The surface covered by this nanobody was a loop running from the end of a helix into a strand, together with a neighbouring helix face, a largely nonpolar patch edged with charged side chains. It belongs to an excisionase-family DNA binding domain-containing protein from Micromonosporaceae. All structures and outcomes here reflect a model's predictions, and none came from an experiment.

Target sequence: MKTDRPAGHPQRFYTVAEAAQLLRTCDMTLYRSIRAGEFPAIRIRGRYVVPAKAIDAMEAEALTNGLVDVADYCPRSVA

Starting nanobody: QVQLQESGGGLVQPGGSLRLSCAASGTFRKDSLLGWYRQAPGKERELVASITGGGDIVYAESVEGRFTISRDNVKNTLYLQMNSLKPEDTAMYYCRDFFRKSWGQGTQVTVSS

In silico complex, binder last:
């Protein structure tokens, strides 16, 4: 009988770095979007993680409606 | 122009419960990603809970086990049931549709003894 849980799959989360790479943007750009409430992320054990299902939903919306909310890759982070 | 209307906030004692509701002036898409945010004084807005169109739910670590997000696509309404409220839950609570760019006015939740 297996008693161990599948490693790393408590609803499949990405780090900010992983999510930024999937979205073709900088860590800082994604981090700012997360803090502004423009991209979903939660804190687990003191760090931001991005739910994979939320990334899937955001990617599907972008493909369907041409949503380009994430600024150009590595946009100006200071005005 | 406000497209989201939060309600159900108020003053409550520690350990109490509140149920927040969010109605949209338009229709939530069945596949939309919805969430609740909160912002305490002097702090940044943080995600409390989110729910996908397929029903996949996540909670912030600080509220897991105490808060329950749900959506009713027929009534076009998002809910947040908040139980075992603590003073640190005091904040303005906002409904968020991630496929829209607007924020509502929020509903204040104050937990004090």
């Amino acid at each position: 009988m297996k008693t161990d849980r599948p490693a790393g799959h408590p609803q499949r989360f990405y780090t900010v770095a992983e999510a930024a790479q999937l979205l073709r943007t900088c860590d800082m750009t994604l981090y700012r979007s997360i803090r502004a409430g423009e991209f979903p992320a939660i804190r687990i054990r003191g760090r931001y993680v991005v739910p994979a299902k939320a990334i899937d939903a955001m990617e599907a919306e972008a493909l369907t409606n041409g949503l380009v909310d994430v600024a150009d890759y590595c946009p100006r982070s200071v005005a | 122009q406000v497209q989201l209307q939060e309600s159900g906030g108020g003053l409550v004692q520690p350990g109490g419960s509140l149920r927040l509701s969010c109605a949209a002036s338009g229709t939530f898409r069945k596949d939309s990603l919805l969430g609740w945010y909160r912002q305490a004084p002097g702090k940044e807005r943080e995600l409390v809970a989110s729910i996908t169109g397929g029903g996949d739910i996540v909670y912030a670590e600080s509220v897991e086990g105490r808060f329950t997000i749900s959506r009713d696509n027929v009534k076009n309404t998002l809910y947040l049931q908040m139980n075992s409220l603590k003073p640190e839950d005091t904040a303005m609570y906002y409904c968020r549709d991630f496929f829209r760019k607007s924020w509502g006015q929020g509903t204040q939740v104050t937990v004090s003894s």

Numbering is sequential along each chain, with no antibody scheme. Mutations always refer to the binder, and each candidate was built on and compared with the reference, meaning the best design up to that point.

The first candidate, I57M in CDR2, left predicted binding unchanged and was not kept. I57 had made a backbone hydrogen bond to target Q11, whereas methionine had no consistent contact, suggesting that this bond contributed little.

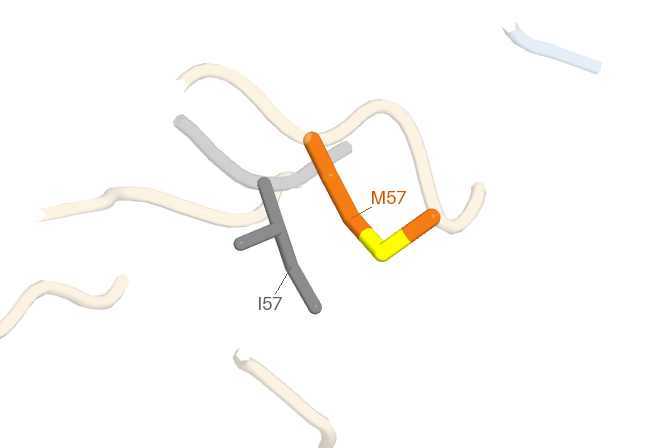
I57M, with no target residue near enough to draw; close-ups show the old side chain in gray, the new one in orange and target residues in blue. Dashes in these pictures mark polar contacts in a single prediction; a bond that most other predictions lack is treated as absent in the text.

F98T in CDR3 greatly reduced predicted binding. The phenylalanine had rested on target loop residues E38, F39 and P40, and with threonine the model could not place the binder reliably. A small polar side chain probably could not replace the ring's broad contact.

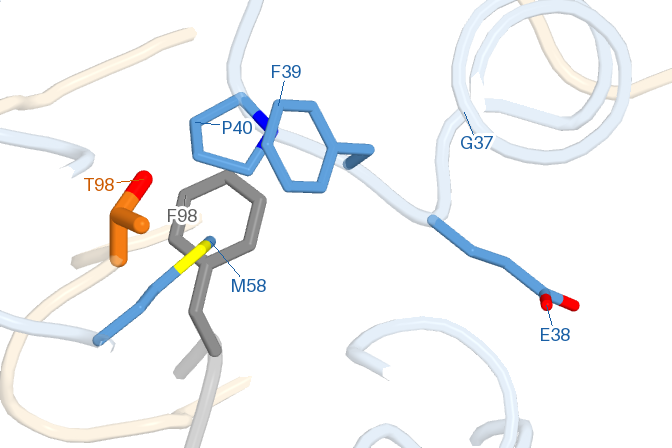
F98T beside target G37, E38, F39, P40 and M58.

Combining L33F, D56R and F99L also reduced predicted binding sharply. L33 in CDR1 had touched target P40, A54 and M58, D56 in CDR2 had lain against target K53, and F99 in CDR3 had met target M58 and E61. No dependable pose remained. Crowding at 33 or charge repulsion at 56 was plausible, but the mutations could not be separated.

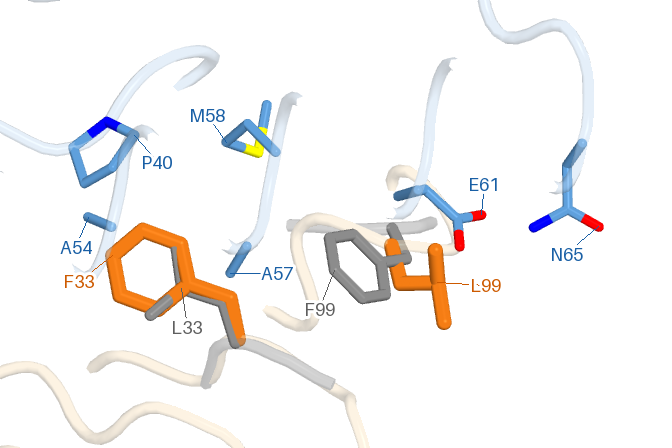
L33F and F99L overlaid on the reference pose, near target P40, A54, A57, M58 and E61.

With F99A, predicted binding improved, and this candidate became the reference. Alanine gave up the ring's contacts with target M58 and E61 and touched target L63, while binder T52 gained a contact with target A57. Removing bulk may have let the binder settle more comfortably against the helix.

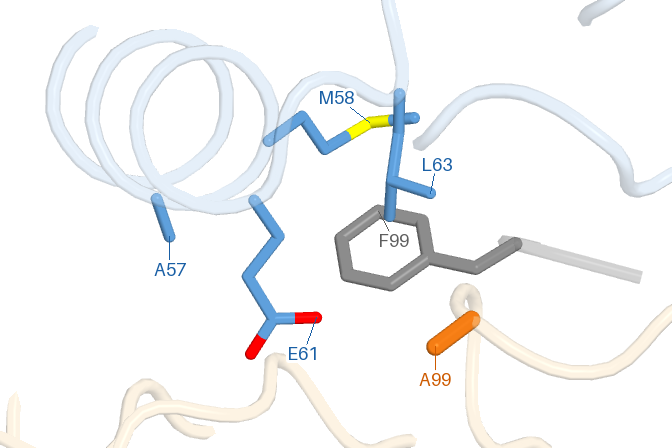
F99A with target A57, M58, E61 and L63.

Predicted binding was unchanged by R29K in CDR1, so the reference stood. Arginine had formed a salt bridge with target E61, while lysine, though still positive, found no lasting partner. The bridge appeared dispensable.

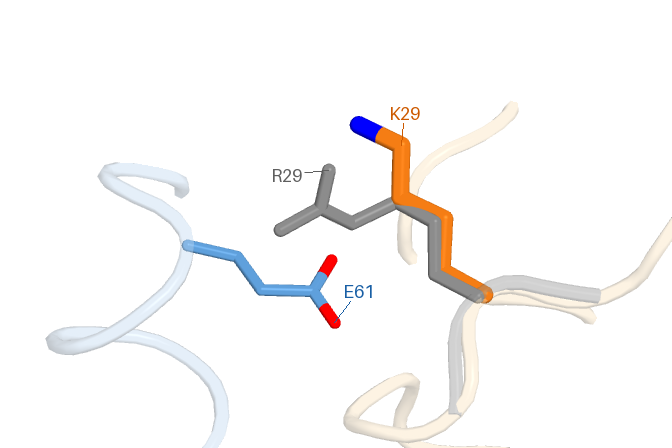
R29K near target E61.

A candidate carrying D31L, Y59W and F98V showed greatly reduced predicted binding. D31 in CDR1 and Y59 in CDR2 had only grazed target E61 and I42, respectively, while F98 had covered the target loop. The model found no convincing complex. Losing the ring again was a reasonable suspect, although the other mutations could have contributed.

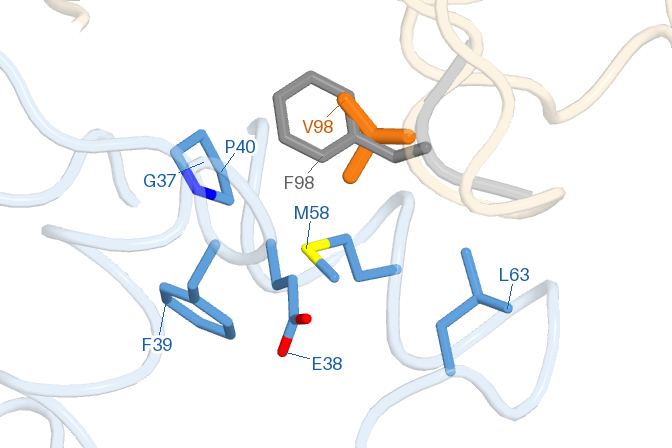
F98V overlaid on the reference pose, with target G37 through P40, M58 and L63.

D56N, V58P and F98N together reduced predicted binding heavily. They replaced the residues lying against target K53, against target F13 and P51, and against the target loop, and the binder's placement became uncertain. Charge, CDR2 backbone flexibility and an aromatic ring were all altered at once, so no single cause could be assigned.

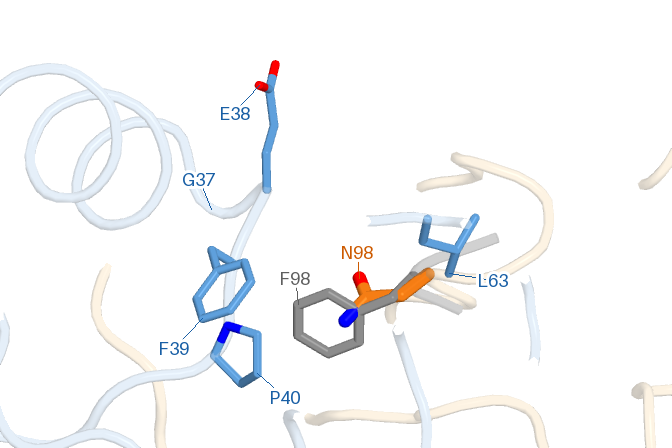
F98N overlaid on the reference pose, with target G37 through P40 and L63.

V58I in CDR2 reduced predicted binding. Valine had touched target F13 and P51, but isoleucine kept only P51. Binder L47 also lost target I42, and binder L33 shifted from target A54 to A57. One extra carbon seemed enough to disturb the fit across neighbouring nonpolar contacts.

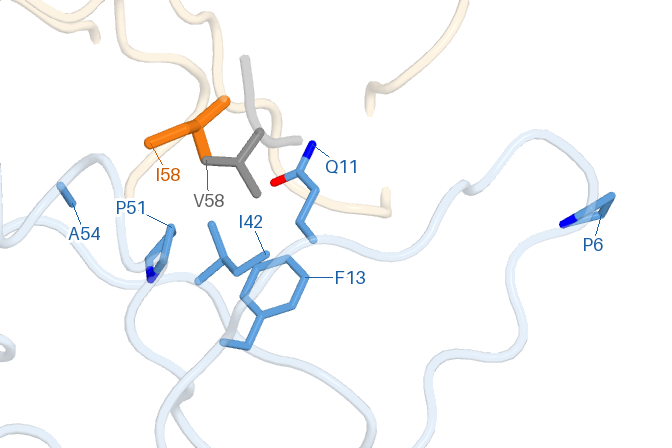
V58I among target Q11, F13, I42, P51 and A54.

Predicted binding was much reduced by D56Q, I57Y and R96H, which left no trustworthy pose. D56 had contacted target K53, I57 had just brushed target Q11, and R96 in CDR3 had hydrogen-bonded to the backbone of target G37. The shorter histidine might not have reached that backbone, but its effect was not isolated.

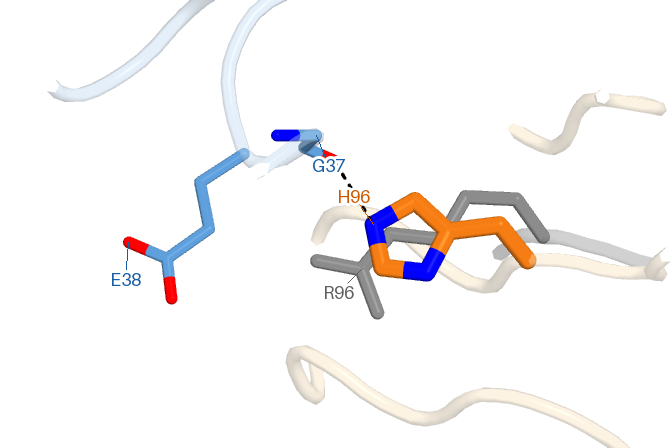
R96H beside target G37 and E38.

D31Y on its own greatly reduced predicted binding. The aspartate had made only a glancing contact with target E61, yet with tyrosine the model could not settle on a complex. The contacts did not explain a loss this large.

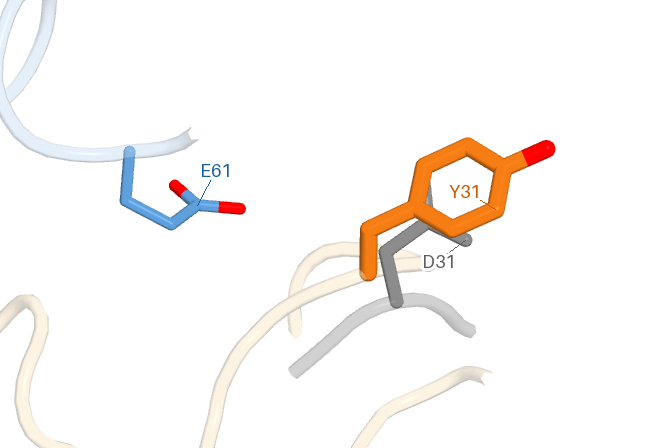
D31Y near target E61.

D56V likewise left predicted binding severely reduced, with no reliable placement. Aspartate had offered a negative charge beside target K53, which a branched nonpolar valine could not do. The result suggested a need for that charge, or for the backbone shape that aspartate allows.

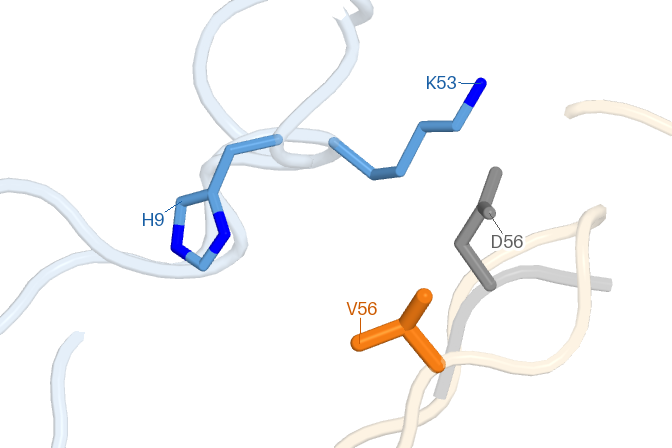
D56V with target H9 and K53.

F98W improved predicted binding and was carried forward. Phenylalanine had contacted target E38, F39 and P40. Tryptophan kept E38 and P40, lost F39, reached target M58 and added a hydrogen bond to the backbone of target G37. Elsewhere, binder V58 picked up target I42 and binder T52 let go of target A57. The indole probably suited this site because it combines a wide ring with a hydrogen bond donor.

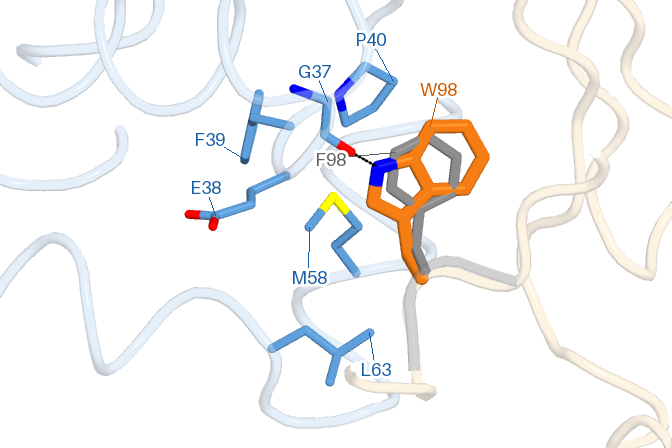
F98W against target G37 through P40, M58 and L63.

R29N, S32A and I57P together improved predicted binding, making this candidate the new reference. In CDR1, R29 had formed a salt bridge and S32 a backbone hydrogen bond with target E61, and both replacements only skimmed that residue. Position 57 had no regular target contact before or after. The contacts therefore did not account for the gain. A more favourable loop shape was possible, but no one mutation could be credited.

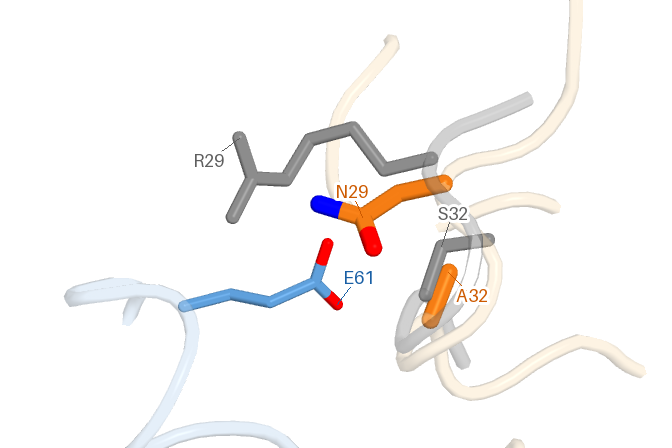
R29N and S32A near target E61.

Predicted binding was reduced with W98Y. Tyrosine still touched target E38, P40 and M58 and restored the contact with F39, but the hydrogen bond to target G37 disappeared. Its hydroxyl was presumably not positioned to stand in for the indole NH, so an aromatic ring supplied only part of what tryptophan offered.

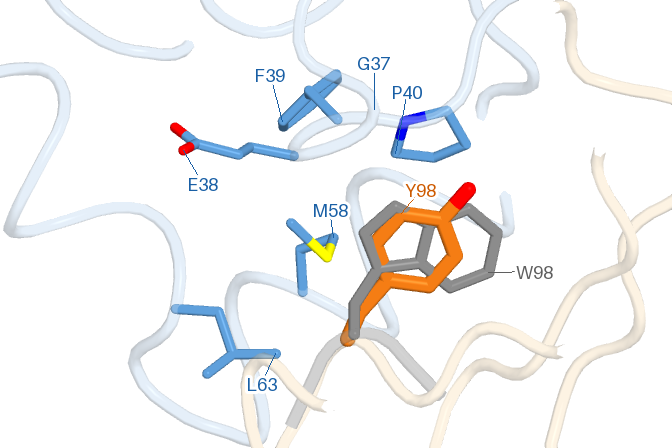
W98Y beside target G37 through P40, M58 and L63.

N29L reduced predicted binding by a wide margin. Asparagine had only brushed target E61, and leucine made no persistent contact, too small a difference to explain the result. Since arginine, lysine and asparagine had all been tolerated, this position may have favoured a polar side chain.

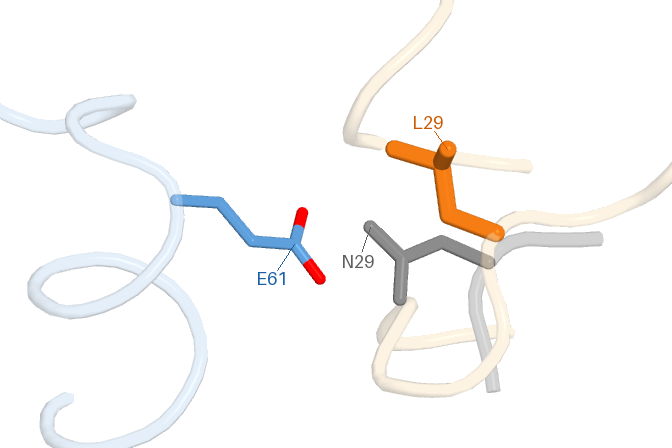
N29L near target E61.

With L33W, predicted binding was drastically reduced and the pose became unreliable. Leucine had nestled between target P40 and the helix residues A54, A57 and M58. That nonpolar space probably had no room for an indole, which would also fit the earlier loss in the candidate containing L33F.

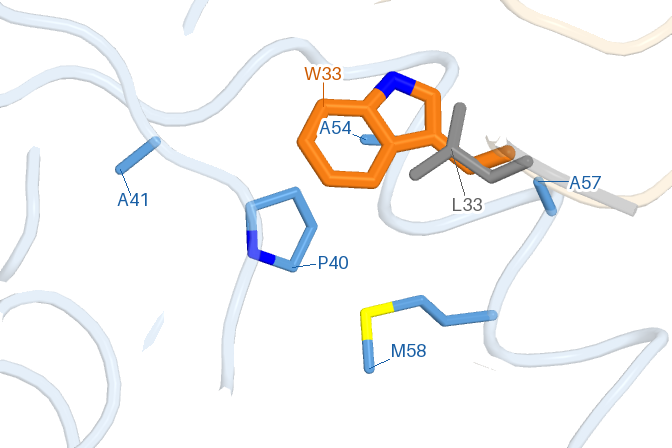
L33W among target P40, A41, A54, A57 and M58.

T52Q in CDR2 greatly reduced predicted binding. Threonine had leaned on target K53, whereas glutamine touched target A57 instead, and binder L47 lost its contact with target A41. The longer side chain may have nudged the binder out of its close fit.

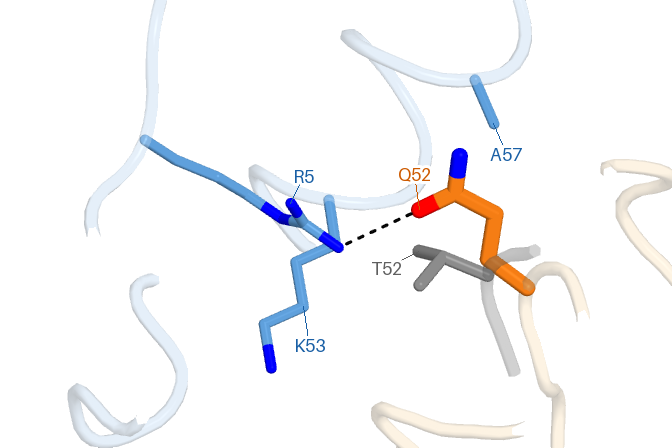
T52Q with target R5, K53 and A57.

The best design overall carried R29N, S32A, I57P, F98W and F99A. Its predicted binding was greatly improved over the starting nanobody, and its interface was modelled with confidence.

Final sequence: QVQLQESGGGLVQPGGSLRLSCAASGTFNKDALLGWYRQAPGKERELVASITGGGDPVYAESVEGRFTISRDNVKNTLYLQMNSLKPEDTAMYYCRDWARKSWGQGTQVTVSS

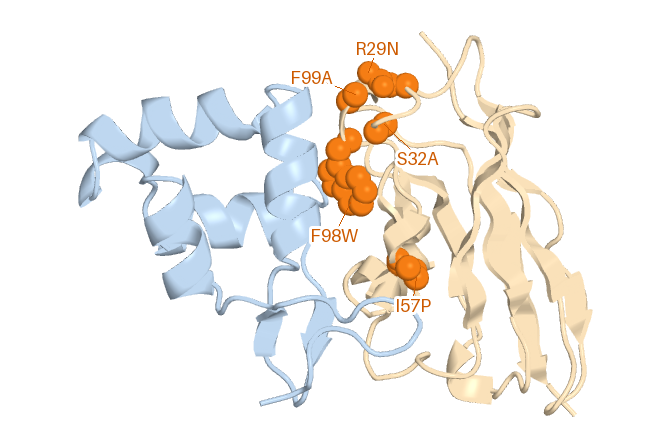
The final complex, with the target in pale blue, the binder in pale orange and side chains that differ from the start as orange spheres.

The predictions favoured a binder that gripped the target's G37 to P40 loop and fitted closely against the adjacent helix. Tryptophan was the best residue tried at binder position 98, providing both a broad ring and a hydrogen bond to target G37. Binder R96 bonded to the same backbone, and framework Y37 and W103 rested on that glycine. Around this centre, the model preferred modest side chains: leucine at 33 between loop and helix, valine at 58 against target F13, I42 and P51, threonine at 52 and alanine at 99. Binder D56 supplied an acidic partner for target K53, forming a salt bridge in the final model.

The framework contributed further contacts that were never tested by mutation. Binder L47 covered target P40, A41 and I42, binder E44 paired with target R35, binder R45 hydrogen-bonded to the backbone of target A36, and binder E61 touched target I44 and bonded to the backbone of target R45.

The predictions argued against extra bulk at binder positions 33, 52 and 58, a small side chain at 98, valine at 56, leucine at 29 and tyrosine at 31. They placed little value on a salt bridge to target E61, and favoured snug nonpolar packing anchored by hydrogen bonds to the target loop.